Designing an antibody Fv against Sporocytophaga ferredoxin

Target, ferredoxin from Sporocytophaga (possibly a single domain): MVNQDELIEILSACSVVCKKCAAACLMENNFEKYSICARLNLDCAGITNITGELSVRGSAVLYKQLEVCIEICRLCAEECENHPEIPLCKSCAEICYRCQRDCESYNHQHSI

Starting Fv, numbered sequentially along each chain: VH: QVQLVQSGAEVKKPGASVKVSCKASGYIFRLASLHWVRQAPGQGLEWIGKIQNLDGNTHFNQKFEDRATLTVDRSTSTVYMELSSLRSEDTAVYYCAKQGSLYFDYWGQGTTVTVSS VL: DIQMTQSPSSLSASVGDRVTITCRTSGNTDGFLAWYQQKPGKAPKLLIYNAYLLKDAVPSRFSGSGSGTDYTLTISSLQPEDFATYYCQHYFGAPKTFGGGTKVEIK

Modelled complex:
């Protein structure tokens, strides 16, 4: 089970790691290889951040936003798996998968 | 409605290759990964690998890395699994499975591959 | 890699019985665990994801529980359509690993 505080914590942690991973991808000299990873990490960082804010406020649109959050976390994590040569991408994939699971669990608990 | 439709049964000799197709419908194909899992007669389930349909990147169980190839045709929403250098122990039912979140929410009907002399 | 040990490997039960199947993992799976049902000649069907969440349309007599390394699938009142083989699956990282299965047979 995932309570509100646990959800907010994982969303915040995921947002920070995604920002760091995006920066790592952007510092690479091979833009063609890392551009998708950078973009997905920036999307994930922004979406997880706003989802956390909506959770704190008890927003009426939180549960629709959680669906978006679940999707972007999965896409970001899968893209990070393609770049094992960047150590931060491994950490990012892991946190994004955990964030995805917790968003899923929270959303399911409250749809009933 | 999500559907995964696989190609028909195959009978192969040792040393040959087999290519199994999985045609997907009912969801946004590019945004999901497809996995391959096999089940030998009377045995459990064994994960072979996955293909990320967005860009075609693949990840394999180390056991199959040297013999398995996964490809995607986005225009037909179809994934192909090719297993080369077949042995009798490769006799199994081969399933494609759609990744939902991280688990497999929908499965194809299975393709029986028989490897015998 | 995380190894998955299911127990029992088989069991016999009657309609109406409470059935409990366990999945023990070699390391902490952090709730990244699913349960599948497979009937003879059919593909596996997802029952439970994230250790305890029911997939849509799965009857409420199915439940999942557990954490860390010990997970349980429970059927509260066994029905005729529940005679099948059940698999647990860990799905964080690679390779994906399945338990050896538990065959539930009519007594």
């Amino acid at each position: 089970m995932v309570n509100q505080d646990e959800l907010i914590e994982i969303l915040s942690a995921c947002s920070v790691v995604c920002k760091k991973c995006a920066a790592a991808c952007l510092m690479e000299n091979n833009f063609e290889k890392y551009s998708i990873c950078a973009r997905l990490n920036l999307d994930c960082a922004g979406i997880t951040n706003i989802t956390g804010e909506l959770s704190v406020r008890g927003s009426a649109v939180l549960y629709k936003q959680l669906e978006v959050c679940i999707e972007i976390c999965r896409l970001c994590a899968e893209e990070c798996e393609n770049h094992p040569e960047i150590p931060l991408c491994k950490s990012c994939a892991e946190i994004c998968y955990r964030c995805q699971r917790d968003c899923e669990s929270y959303n399911h608990q409250h749809s009933i | 409605q999500v559907q995964l439709v696989q190609s028909g049964a195959e009978v192969k000799k040792p040393g040959a290759s087999v290519k199994v197709s999985c045609k997907a419908s009912g969801y946004i194909f590019r945004l999901a990964s497809l996995h391959w899992v096999r089940q030998a007669p009377g045995q459990g389930l064994e994960w072979i690998g996955k293909i990320q349909n967005l860009d075609g990147n693949t990840h394999f169980n180390q056991k199959f890395e040297d013999r398995a190839t996964l490809t995607v045709d986005r225009s037909t929403s179809t994934v192909y699994m090719e297993l080369s250098s077949l042995r009798s122990e490769d006799t199994a039912v081969y399933y494609c499975a759609k990744q939902g979140s991280l688990y497999f929410d929908y499965w194809g009907q299975g393709t029986t591959v028989t490897v015998s002399s | 890699d995380i190894q998955m040990t299911q127990s029992p490997s088989s069991l016999s039960a009657s309609v109406g019985d409470r059935v409990t199947i366990t999945c023990r993992t070699s390391g902490n799976t952090d709730g990244f665990l699913a349960w599948y049902q497979q009937k003879p000649g059919k593909a596996p069907k997802l029952l439970i994801y994230n250790a305890y969440l029911l997939k849509d349309a799965v009857p409420s007599r199915f439940s999942g529980s557990g954490s860390g390394t010990d997970y349980t699938l429970t059927i509260s009142s066994l029905q005729p359509e529940d005679f099948a083989t059940y698999y647990c699956q860990h799905y964080f990282g690679a390779p994906k690993t399945f338990g050896g299965g538990t065959k539930v047979e009519i007594k």

All structures and binding effects described here are computed predictions, not measurements.

1. Are VH Ile28Thr, VH Ser33Thr and VL Pro95Thr tolerated together? Result: Yes, and predicted affinity even improves. VH Thr33 keeps the serine's hydrogen bond to target Glu78, while the other two positions make no lasting contact before or after. VL Ala94 gains packing and a backbone hydrogen bond with target Glu81, and VH Leu31 leaves target Leu75. No single substitution can take the credit, and all three enter the working design.

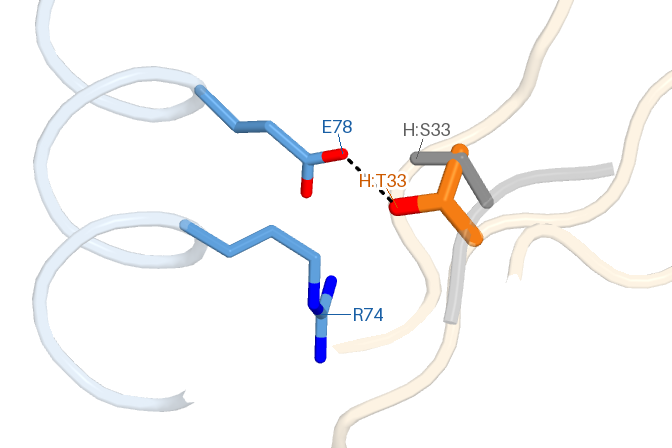
VH Ser33Thr is shown with target Arg74 and Glu78, with the old side chain gray, the new one orange and target residues blue. Dashes in these pictures mark polar contacts in a single prediction; the description keeps to bonds found in a majority of the models.

2. Does VL Tyr91His give the target a stronger partner than the working design? Result: No, an equivalent one is predicted. Neither side chain steadily touches the target. Some packing on target Glu104 and Arg98 is lost elsewhere at no evident cost, and VL Tyr91 stays.

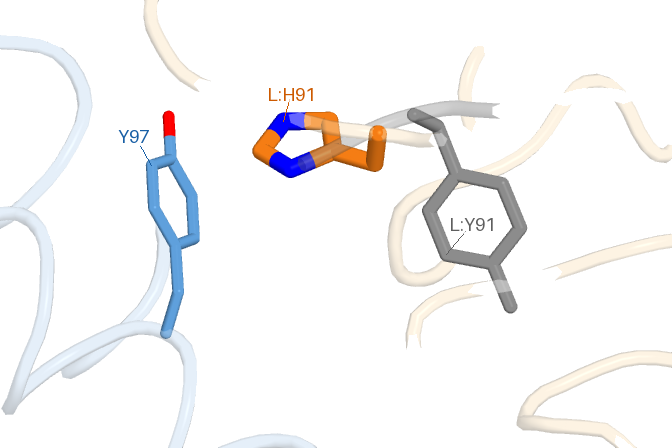
VL Tyr91His is shown with target Tyr97.

3. Could VL Asn50Tyr weaken the interaction? Result: Unlikely; predicted binding stays similar. Like asparagine, tyrosine lies against target Arg101 and hydrogen-bonds to target Glu104. Its ring also packs against that glutamate while VH Tyr103 stops doing so, possibly an even trade. VL Asn50 stays.

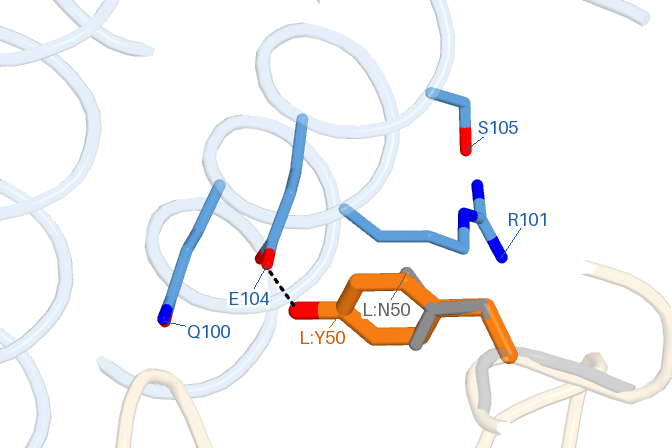
VL Asn50Tyr is shown with target Gln100, Arg101, Glu104 and Ser105.

4. Is VL Tyr52Leu tolerated? Result: Yes, with predicted affinity unchanged. This CDR-L2 position loses its hydrogen bond to the backbone of target Met1, and leucine finds no stable contact instead. The bond seems to contribute little, but the working design keeps tyrosine.

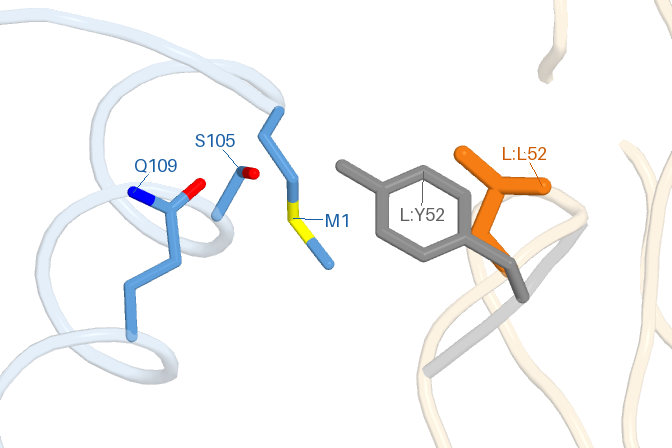
VL Tyr52Leu is shown with target Met1, Ser105 and Gln109.

5. Does VH Asn57His make a stronger partner? Result: No, the modelled binding is comparable. Histidine rests against target Asn82 as asparagine does, so the ring appears to add nothing useful to CDR-H2. The candidate is set aside.

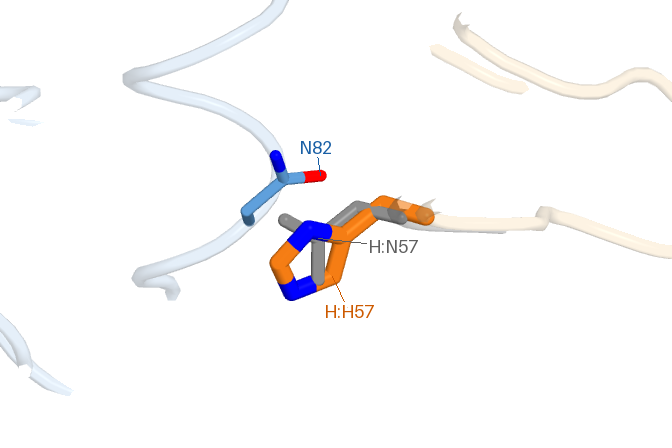
VH Asn57His is shown with target Asn82.

6. Could VL Tyr52Asp loosen the complex? Result: Probably not; binding is expected to stay similar. The bond to the target Met1 backbone disappears again, and the short acidic side chain has no regular partner. This supports the idea that the bond is dispensable. The substitution is not kept.

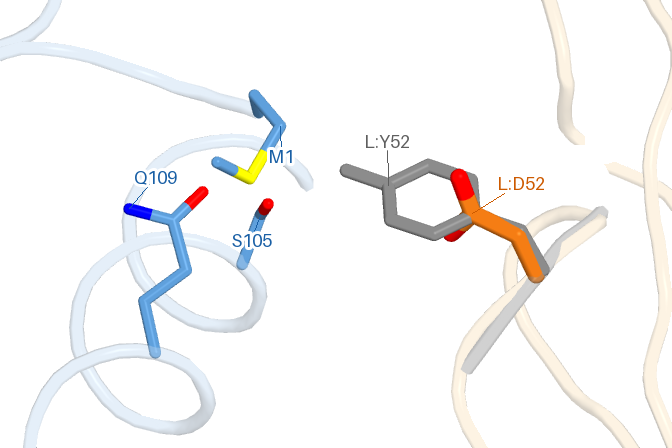
VL Tyr52Asp is shown with target Met1, Ser105 and Gln109.

7. Does the interface tolerate VL Phe32Met? Result: Yes, computed affinity holds level. Methionine covers the same target residues, Tyr97, Arg98 and Arg101, suggesting that this CDR-L1 site can use nonpolar bulk with or without a ring. VL Phe32 remains.

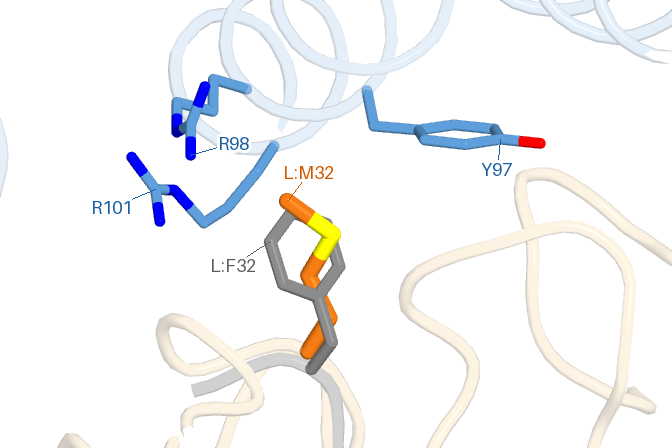
VL Phe32Met is shown with target Tyr97, Arg98 and Arg101.

8. Does VL Asn50Lys give the target a stronger partner? Result: No, a far weaker one is predicted. The position loses its contacts with target Arg101 and Glu104, and the Fv shifts, with lysine forming a salt bridge to target Glu94. Despite some new contacts, VH Lys50 loses its salt bridge to target Glu81, and VH Gln52 lets go of target Glu78. Since bulky tyrosine is tolerated here, a positive charge beside target Arg101 is the likelier problem. The candidate is dropped.

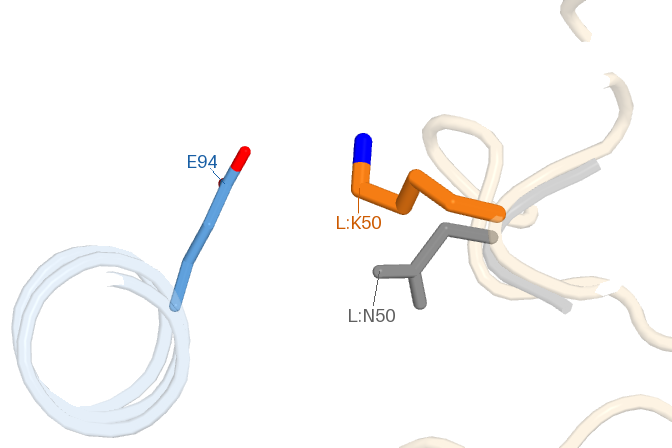
VL Asn50Lys is shown with target Glu94, with the old binder laid onto the new pose.

9. Could VL Ala94Gly weaken the interaction? Result: Unlikely; predicted strength is about the same. Alanine packs against target Glu81 and bonds to it through the backbone, whereas glycine only grazes it. These CDR-L3 contacts therefore look nonessential. VL Ala94 stays.

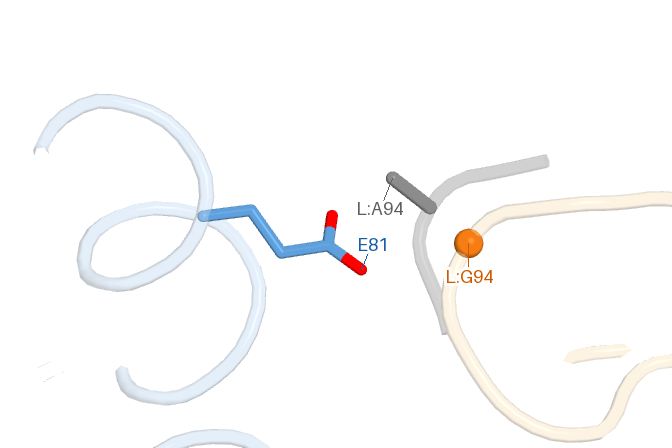
VL Ala94Gly is shown with target Glu81.

10. Are VH Ser101Gly, VL Tyr49Phe and VL Leu54Tyr tolerated together? Result: Yes, with no clear change in predicted affinity. Glycine loses the serine's side-chain hydrogen bonds to target Gln100 and Glu104 but keeps the backbone bond to Gln100. Framework VL Phe49 extends its packing from target Glu104 to His108, and VL Tyr54 turns a glancing contact with that histidine into a backbone hydrogen bond. Gains may offset losses, and none of the three is kept.

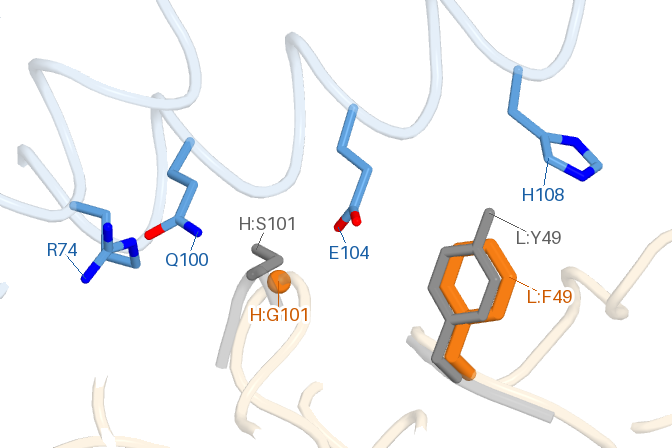
VH Ser101Gly and VL Tyr49Phe are shown with target Arg74, Gln100, Glu104 and His108.

11. Does VL Leu53Glu make a stronger partner than the working design? Result: No, the two are predicted to be equivalent. Packing against target Ser105 and His108 gives way to hydrogen bonds with the same residues, and VL Tyr52 loses its bond to target Met1. The new bonds may only repay the cost of taking a charge out of water. The candidate is set aside.

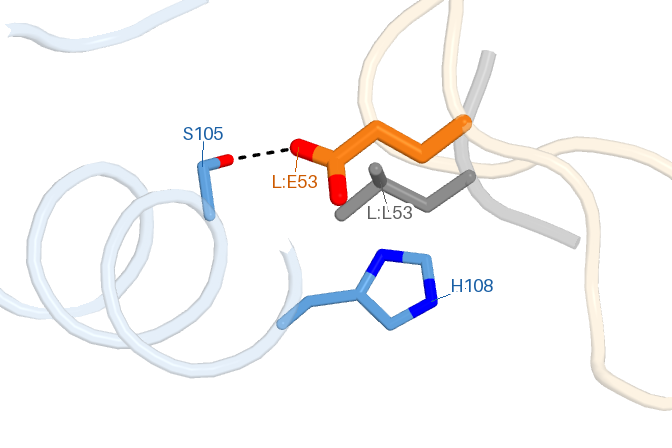
VL Leu53Glu is shown with target Ser105 and His108.

12. Could VH Asn57Tyr, VH Leu102Tyr and VL Phe92Tyr together weaken the interaction? Result: Yes, predicted binding falls sharply. VH Tyr57 still meets target Asn82, and VH Tyr102 keeps the packing on target Tyr97 and Gln100 while adding a hydrogen bond to the latter. VL Tyr92 trades packing on target Glu94 and Arg98 for a hydrogen bond to that arginine. Elsewhere, VH Tyr103 loses its hold on target Glu104, and VH Gln52 its bond to the target Glu78 backbone. The added bulk may disturb the fit, but no one substitution can be blamed. All are discarded.

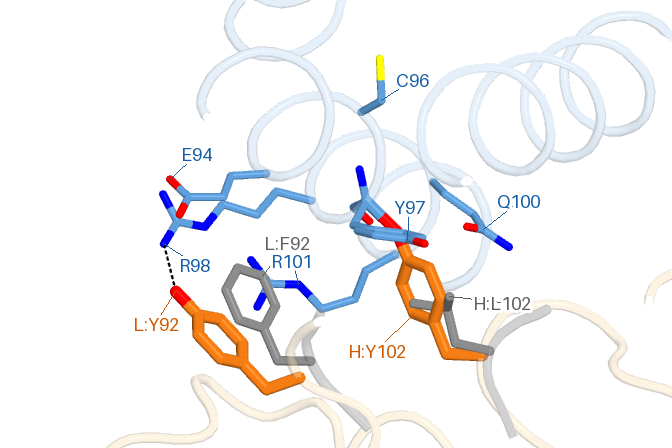
VH Leu102Tyr and VL Phe92Tyr are shown with target Glu94, Tyr97, Arg98 and Gln100.

13. Does the interface tolerate VH Leu31Tyr, VH Ser101Asn and VL Tyr52Gly? Result: Yes, expected affinity is much the same. VH Tyr31 exchanges a backbone hydrogen bond to target Arg74 for packing on target Leu75. VH Asn101 gives up bonding to target Gln100, keeps a bond to target Glu104, and packs against it and target Ile70. VL Gly52 loses the bond to target Met1. These exchanges may balance out, and none is carried forward.

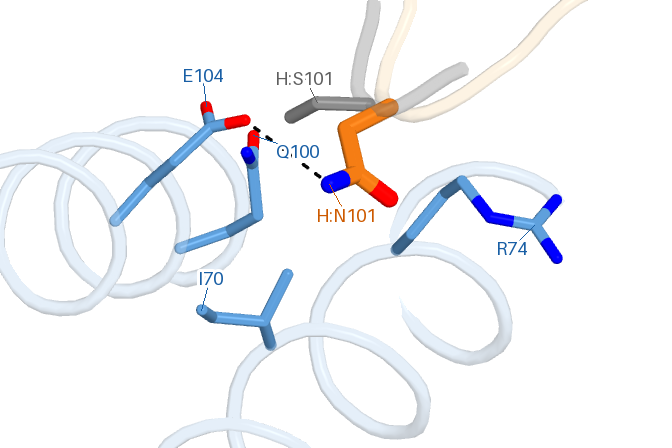
VH Ser101Asn is shown with target Ile70, Arg74, Gln100 and Glu104.

14. Does VL Asp30Glu give the target a stronger partner? Result: Yes, a stronger one is predicted. Glutamate keeps the salt bridges to target Arg98 and Arg101 and the backbone hydrogen bond to the latter. VL Phe92 moves its packing from target Arg98 to Tyr97, and VL Tyr49 leaves target Glu104. The longer side chain may reach the arginines more comfortably, though the contacts alone do not explain the gain. VL Glu30 joins the working design.

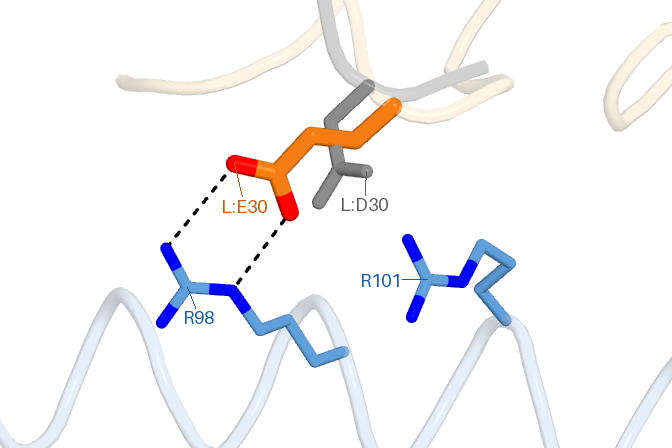
VL Asp30Glu is shown with target Arg98 and Arg101.

15. Could VL Leu53Phe weaken the interaction? Result: Unlikely; it is predicted to strengthen it. Phenylalanine keeps the packing on target Ser105 and His108 and also reaches target Met1 and Gln109. Among other adjustments, VH Gln52 gains a hydrogen bond to target Glu81, while VH Ser101 loses its bond to target Glu104. Broader coverage plausibly explains why the ring helps where glutamate only matches leucine. The substitution is kept.

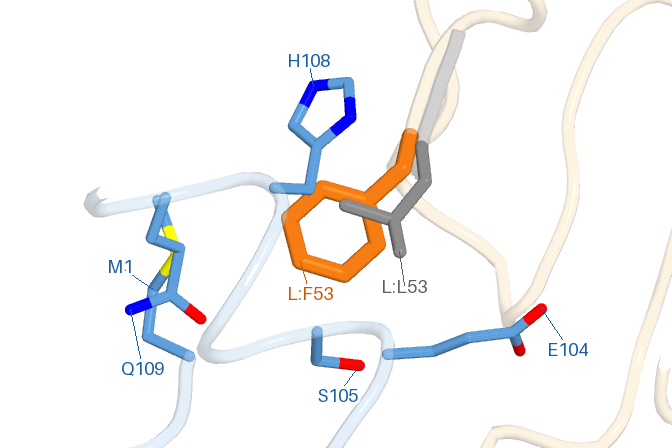
VL Leu53Phe is shown with target Met1, Glu104, Ser105, His108 and Gln109.

Candidate 15 is the best design overall and is predicted to bind far better than the starting Fv. It carries VH Ile28Thr and Ser33Thr with VL Asp30Glu, Leu53Phe and Pro95Thr.

Final sequence: VH: QVQLVQSGAEVKKPGASVKVSCKASGYTFRLATLHWVRQAPGQGLEWIGKIQNLDGNTHFNQKFEDRATLTVDRSTSTVYMELSSLRSEDTAVYYCAKQGSLYFDYWGQGTTVTVSS VL: DIQMTQSPSSLSASVGDRVTITCRTSGNTEGFLAWYQQKPGKAPKLLIYNAYFLKDAVPSRFSGSGSGTDYTLTISSLQPEDFATYYCQHYFGATKTFGGGTKVEIK

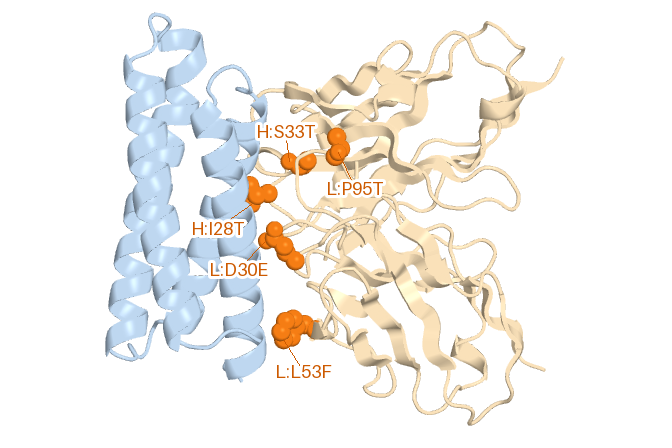
The whole final complex is shown with the target pale blue, the binder pale orange and the side chains that differ from the start as orange spheres.

Against this target, the predictions favor a binder that complements both an acidic and a basic patch. Around target Glu78, Glu81 and Asn82, that means a positive VH Lys50 and hydrogen-bonding side chains at VH Thr33, Gln52, His59 and Gln99. Target Arg98 and Arg101 call for an acid at VL 30, preferably glutamate. Nonpolar bulk at VL 32, VL 92 and VH 102 covers the area around target Tyr97, while neutral hydrogen-bond donors at VL 50 and VH 103 hold target Glu104. At VL 53, a phenylalanine ring spanning target Met1, Ser105, His108 and Gln109 is preferred.

The predictions leave latitude at VL 52 and accept histidine at VL 91 or VH 57 and glycine at VL 94. They argue against lysine at VL 50, beside target Arg101, and against placing tyrosines at VH 57, VH 102 and VL 92 together. Both changes create new polar contacts yet disrupt established ones with target Glu78 and Glu104, so a substitution is best judged by its effect on the whole interface.